Student: What is the target?

Tutor: A MafI family immunity protein from Actinomycetes, or possibly one domain of it. The site is mostly helical, combining a stretch near the N-terminus with one further along the chain.

Student: Here is the target sequence: MDSRQLHAAVLSLLAESPVTRDEVRADVQELVAAGEVELAFDTMCSWIFDDQLEIEHDHHVRLVALGEALGDTTSAPRLSELVRNHV

And the starting nanobody: QVQLQESGGGLVQAGGSLRLSCAVSGITVSDYAMYWYRQAPGKQRELVAIIFDERHTWYADSAKGRFTISRDNTKNTVYLQMDNLKPEDTAVYYCNALVVANNYWGQGTQVTVSS

Structure prediction before any mutation:
Amino acid sequence: MDSRQLHAAVLSLLAESPVTRDEVRADVQELVAAGEVELAFDTMCSWIFDDQLEIEHDHHVRLVALGEALGDTTSAPRLSELVRNHV
Amino acid sequence: QVQLQESGGGLVQAGGSLRLSCAVSGITVSDYAMYWYRQAPGKQRELVAIIFDERHTWYADSAKGRFTISRDNTKNTVYLQMDNLKPEDTAVYYCNALVVANNYWGQGTQVTVSS
């Protein structure tokens, strides 16, 4: 049984994220509403990766932490290349 | 309006313990993930611990095995129990909530660990 707090965490990280396409945001939200929180998380991370969107360091750490709580140890760590530093 | 207020910091000898408290108003702590950060002098703020719920917590490697995040829903309060403290744990500790796209921060509480 997925916790309400994990659902809220996915939605909050989506809202903070650089994912701006309304269709993608709606797809993630619908997956959470359907109880598919792990798939919602994977989908959000996949769009960040596929669109090569830069993310802030704290956002990345939160994604990694949420992934660990959801049992997804691959979706967020691969985003490390997209963390905004400099260069 | 959401307000977070940390307390429980202070001076402690290495190997000692402290419990930090984060009193929250304006939201129900059981509805959201709650976060503890810290910022040492000259360093970037770093995430220390998260509580999603009682079964889903997360700790930074530097905190694992020594720190425990918990909450008391009747007091709408989040805690960080810090055991076996080390001088490198010296920092200002901040409570944080991400509510939708809004970040809420407390003013911080100083923890100083002397050798």

How should I read the results?

Tutor: All structures and binding effects here come from computation, not measurement. Numbering is sequential along each chain, without an antibody scheme. Mutations are always in the nanobody, and the residues they contact are the target's. Each step is compared with the baseline, the best design so far.

Student: First come S30T and H56L. The backbone of S30, in CDR1, hydrogen-bonds to Q5, and H56, in CDR2, rests against L6 and A69.

Tutor: The predicted effect is neutral, so the baseline stays. T30 keeps the backbone bond, while L56 holds L6 and trades A69 for M1, perhaps an even exchange.

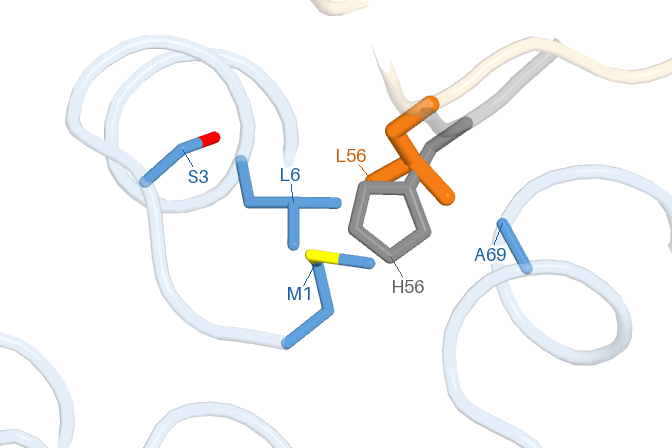
H56L near target M1, S3, L6 and A69, with the old side chain gray, the new one orange and target residues blue. Throughout, dashed lines are the polar contacts of just the one model drawn; the text counts only contacts that most of the models share.

Student: What about D31S and F52M? D31 forms a salt bridge with R4, and F52, in CDR2, nestles among L6, A9, A65, L66 and A69.

Tutor: The modelled interface deteriorates sharply, and no reliable binding position emerges. Methionine may fill that hydrophobic patch less well than a rigid ring, but the charge at 31 goes too.

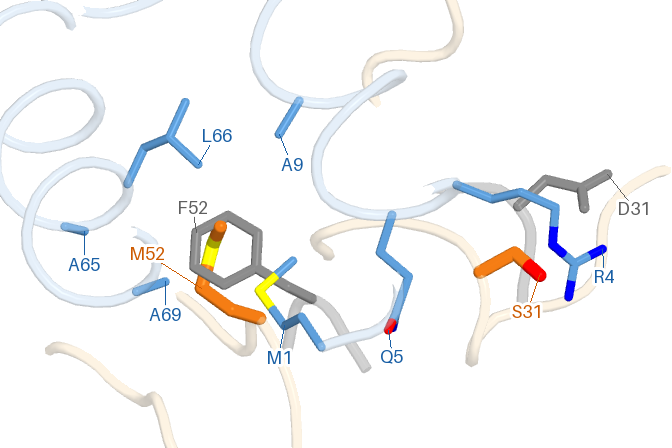
F52M and D31S with target R4, A9, A65, L66 and A69.

Student: And S30P with N96S? S30 has its backbone bond to Q5, and N96, in CDR3, hydrogen-bonds to R62.

Tutor: Expected affinity hardly moves. Proline keeps the bond, while S96 makes no lasting contact. The nanobody's Y37 switches its hydrogen bond from target R62 to D58, so neither bond to R62 seems essential.

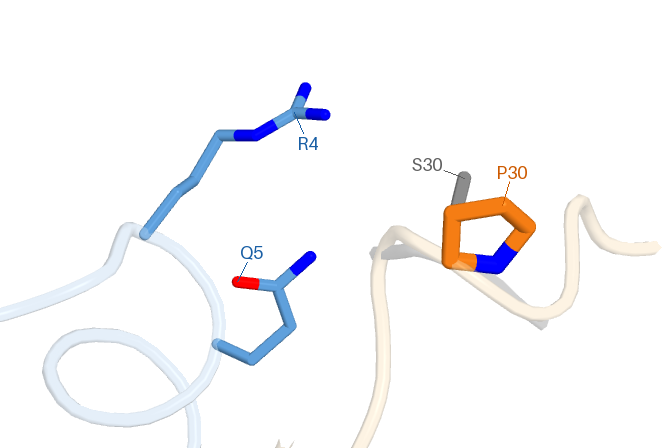
S30P beside target R4 and Q5.

Student: Next are Y32F and N103S. Y32 only grazes Q5 and A8, and N103 hydrogen-bonds to E16.

Tutor: The modelled interface holds steady. F32 brushes Q5, and S103 loses the E16 bond, which apparently contributes little.

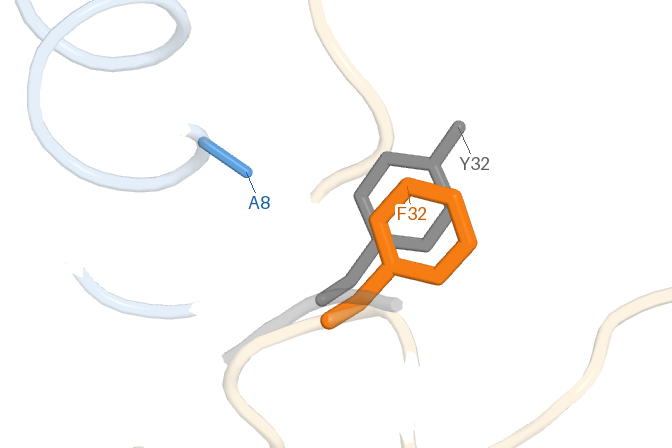
Y32F near target A8.

Student: How about F52M with L98F? F52 sits in the hydrophobic patch, and L98, in CDR3, lies against S12 and E16, with a backbone bond to S12.

Tutor: The predicted effect is strongly negative, leaving the nanobody's placement uncertain. F52M is shared with the second step, which casts suspicion on it, though L98F could also crowd the helix.

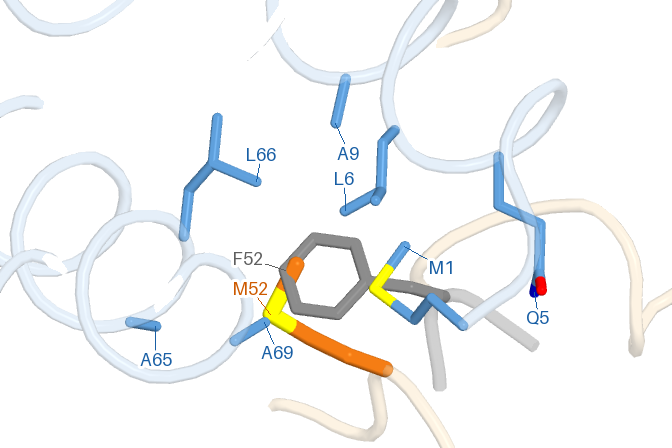
F52M with target L6, A9, A65, L66 and A69.

Student: Then F52L and D53W? F52 covers that same patch, while D53 only skims S3 and Q5.

Tutor: This pair is expected to reduce affinity greatly, and it gives no dependable arrangement. Leucine may be too small for the patch, tryptophan too large for its edge, or both.

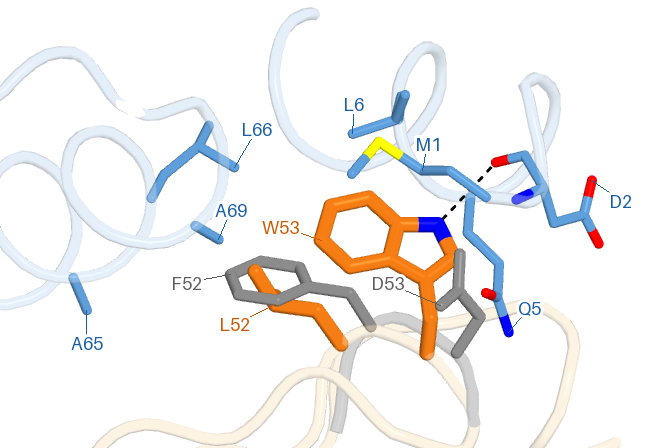
F52L and D53W with target Q5, L6, A65, L66 and A69.

Student: What of S30P and Y32M? S30 bonds to Q5, and Y32 lightly touches Q5 and A8.

Tutor: The modelled interface deteriorates. P30 keeps its bond, M32 grazes Q5, and the nanobody's L98 gains contact with R62. Proline was tolerated earlier, which points toward methionine, but the contacts don't explain the loss.

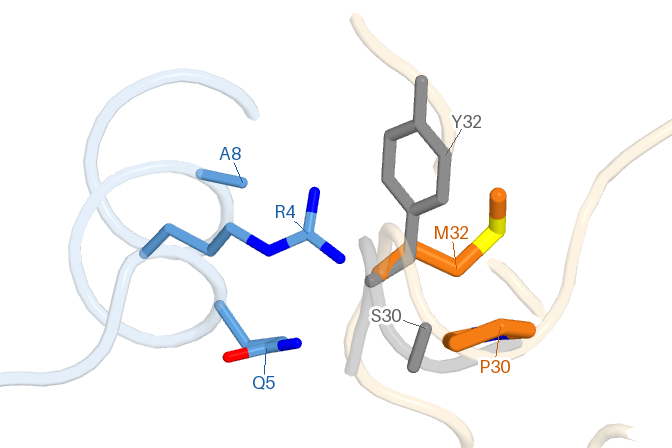
S30P and Y32M near target R4, Q5 and A8.

Student: Now Y32L and V100F. Y32 has those faint contacts, and V100, in CDR3, bonds to S12 through its backbone.

Tutor: Together they are expected to enhance affinity, and both enter the baseline. L32 still just brushes Q5 and A8, while F100 keeps the backbone bond and reaches L11. That extra hydrophobic contact may help, though neither mutation is tested alone.

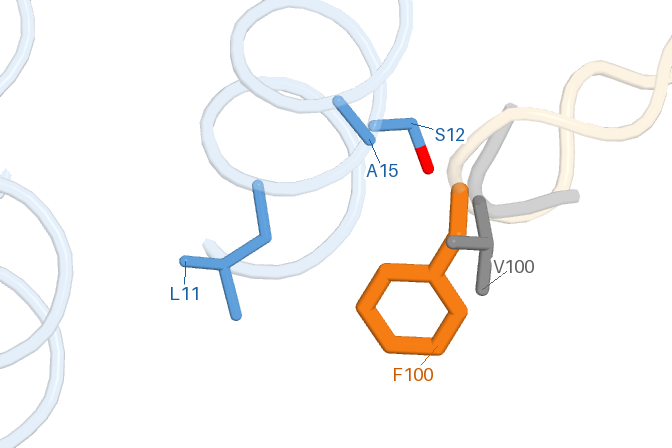
V100F with target L11, S12 and A15.

Student: What do S30A and F100Y do? S30 bonds to Q5, and F100 lies on L11 and bonds to S12.

Tutor: They make little predicted difference. All those contacts persist, probably because both bonds use the backbone and tyrosine retains the ring.

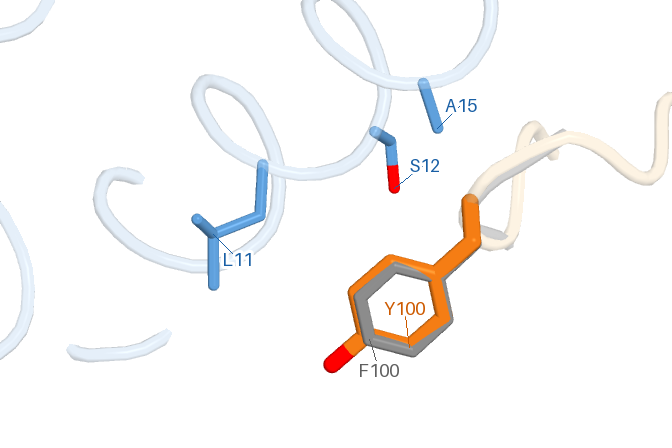
F100Y with target L11, S12 and A15.

Student: And S30T with I50Q? S30 has its Q5 bond, and I50, in CDR2, is scarcely in contact with A65.

Tutor: The predicted effect is heavily negative, with no trustworthy docking position. Since S30T was tolerated before, I50Q is the likelier cause. Isoleucine may support the nanobody's binding face in a way polar glutamine cannot.

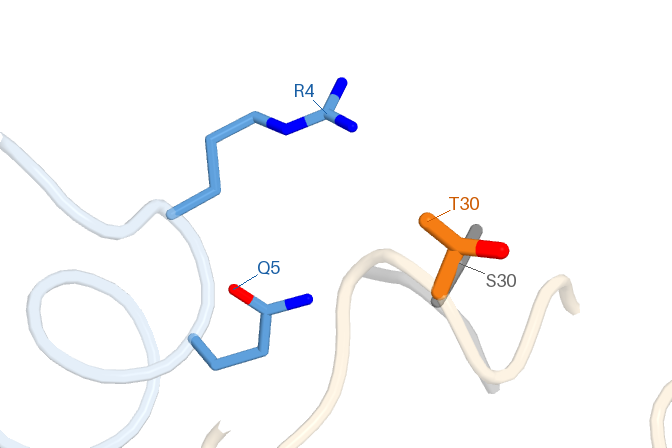
S30T beside target R4 and Q5.

Student: Next, D53I and F100Y. In this baseline D53 touches and hydrogen-bonds to S3, while F100 contacts L11 and S12.

Tutor: The modelled interface deteriorates severely, and the complex is left ill-defined. F100Y was harmless two steps ago, so I suspect D53I, which puts a branched, nonpolar group beside a polar partner.

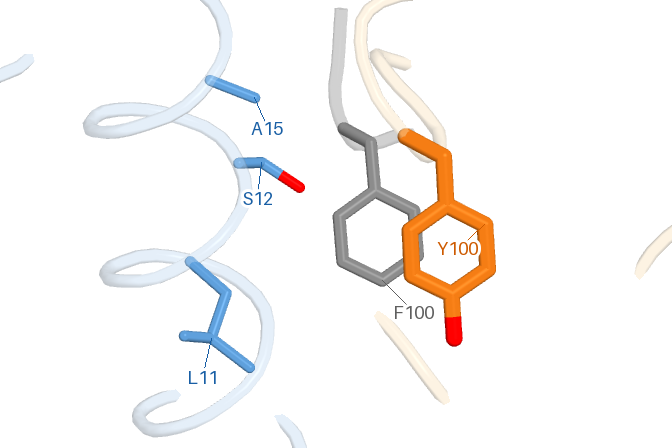
F100Y near target L11, S12 and A15, with the variant laid onto the baseline's pose.

Student: How do S30M and L98M fare? S30 bonds to Q5, and L98 now lies along S12, L13 and E16, with its backbone bond to S12.

Tutor: Expected affinity stays about level. Both backbone bonds survive, and M98 exchanges L13 for R62. Elsewhere, hydrogen bonds form to target D58 and A69 while packing against V61 and A15 disappears, so the changes may cancel.

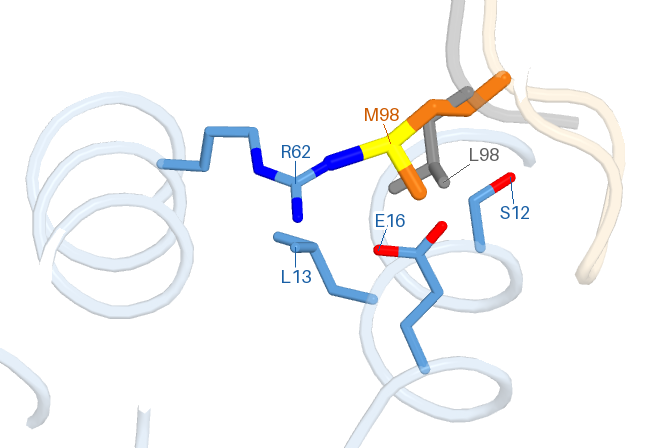
L98M with target S12, L13, E16 and R62.

Student: What about Y35F and F52L? Y35 leans on R62, and F52 fills the hydrophobic patch.

Tutor: They are expected to reduce affinity substantially, and no convincing placement results. Losing the ring at 52 is again the suspect, although the missing hydroxyl at 35 could contribute.

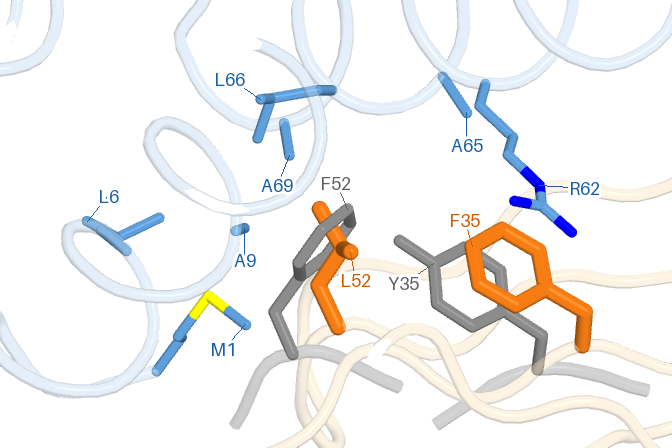
F52L and Y35F with target L6, A9, R62, A65, L66 and A69.

Student: Then A33Y and W58H? A33 just reaches Q5 and A9, while W58, in CDR2, covers V61 and A65 and hydrogen-bonds to E68.

Tutor: The predicted effect is strongly negative, and the binding position is unresolved. Tyrosine may not fit so near the helix, and histidine offers less hydrophobic surface than tryptophan. Either could be responsible.

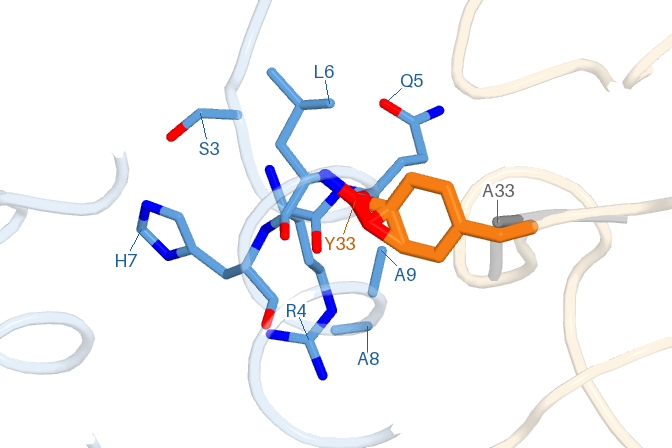
A33Y beside target Q5, A8 and A9.

Student: And F52L with D53N? F52 has its patch, and D53 its bond to S3.

Tutor: The modelled interface deteriorates markedly. L52 touches only L6, losing A9, A65, L66 and A69, and N53 bonds to the backbone of D2 instead. Leucine seems unable to span the two helical stretches as the ring does.

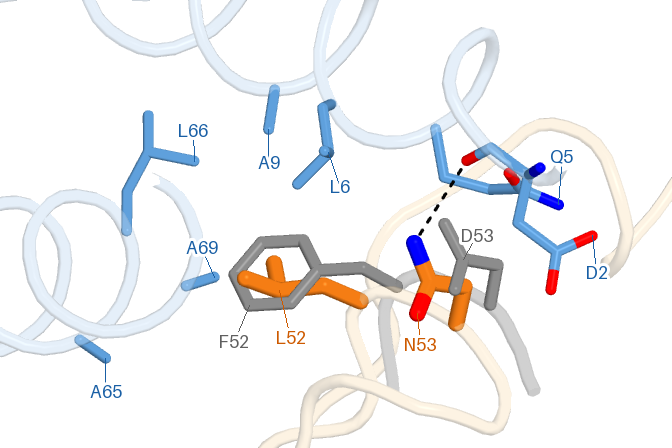
F52L and D53N with target D2, L6, A9, A65, L66 and A69.

Student: What if D53N comes with F100V? D53 bonds to S3, and F100 contacts L11 and S12.

Tutor: The predicted effect is roughly neutral. N53 only grazes D2, Q5 and L6, and V100 keeps the S12 bond but loses L11. Tolerance of D53N here implicates F52L in the previous step. It also weakens the case that F100 alone produced the earlier gain.

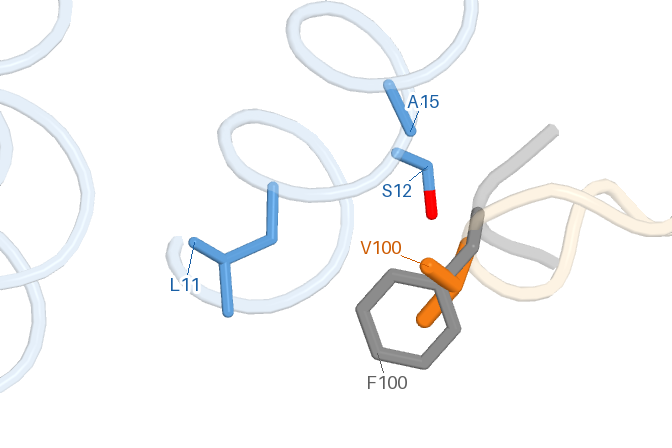
F100V with target L11, S12 and A15.

Student: Next come A33E and F100H. A33 sits lightly by Q5 and A9, and F100 has its L11 and S12 contacts.

Tutor: These are expected to reduce affinity considerably. E33 presses on A9 and bonds to its backbone, but H100 loses steady contact, and the nanobody's L98 and H56 lose their S12 bond and A69 contact, respectively. A larger, charged residue at 33 may displace the loops, though histidine could share the blame.

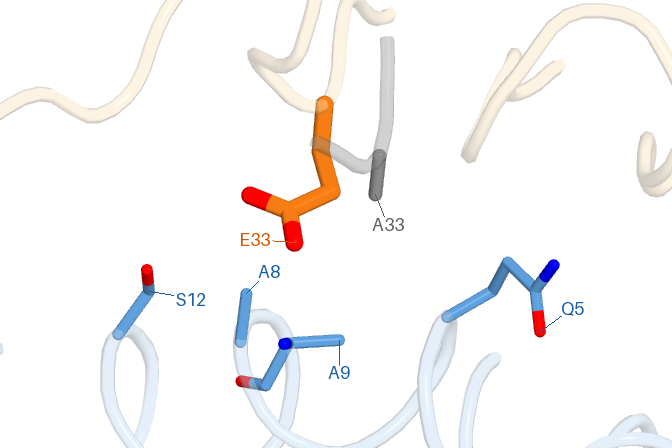
A33E with target Q5, A8, A9 and S12.

Student: What about D31Q and L98K? D31 has its salt bridge with R4, and L98 lies along S12, L13 and E16, backbone-bonded to S12.

Tutor: The modelled interface improves greatly, and both mutations join the baseline. Q31 rests against R4, and K98 against R62 despite their like charges. The nanobody's Y37 moves its bond from R62 to D58, and its H56 bonds to the A69 backbone, while its L47 loses V61 and its F100 loses the S12 bond. Similar shifts accompanied neutral steps, so the contacts don't explain this gain, and neither mutation can take sole credit.

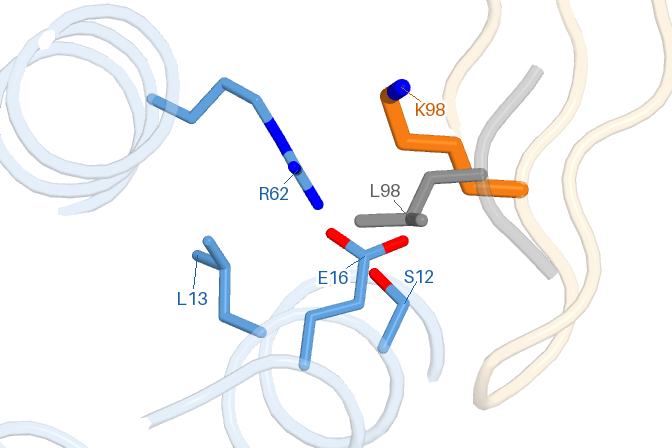
L98K with target S12, L13, E16 and R62.

Student: Which design is best overall?

Tutor: That one, carrying D31Q, Y32L, L98K and V100F. Its interface is confidently modelled, and its predicted affinity is far better than the starting design's.

Its sequence is: QVQLQESGGGLVQAGGSLRLSCAVSGITVSQLAMYWYRQAPGKQRELVAIIFDERHTWYADSAKGRFTISRDNTKNTVYLQMDNLKPEDTAVYYCNAKVFANNYWGQGTQVTVSS

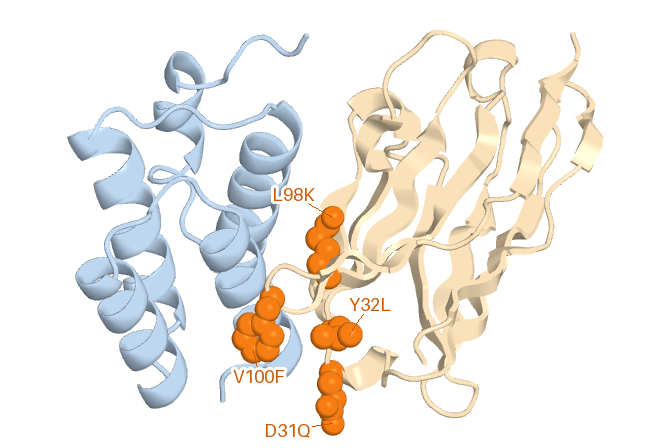
The final complex, with the target pale blue, the nanobody pale orange and side chains that differ from the start as orange spheres.

Student: So what does this target want from a binder?

Tutor: Above all, the predictions favor phenylalanine at nanobody position 52, covering target L6, A9, A65, L66 and A69. Every design with leucine or methionine there fares much worse, although each carries a second mutation. Around it, the best design places W58 on V61 and A65, H56 on A69, Y37 on D58 and F100 on L11, where tyrosine also serves.

They also favor Q31 together with K98, against target R4 and R62, leucine over methionine at 32, and a small polar residue at 53. Position 30 binds through its backbone and accepts varied side chains, while the hydrogen bonds from 96 and 103 appear dispensable. With less certainty, they argue against enlarging A33, making I50 polar, shrinking W58 or putting a bulky hydrophobic residue at 53.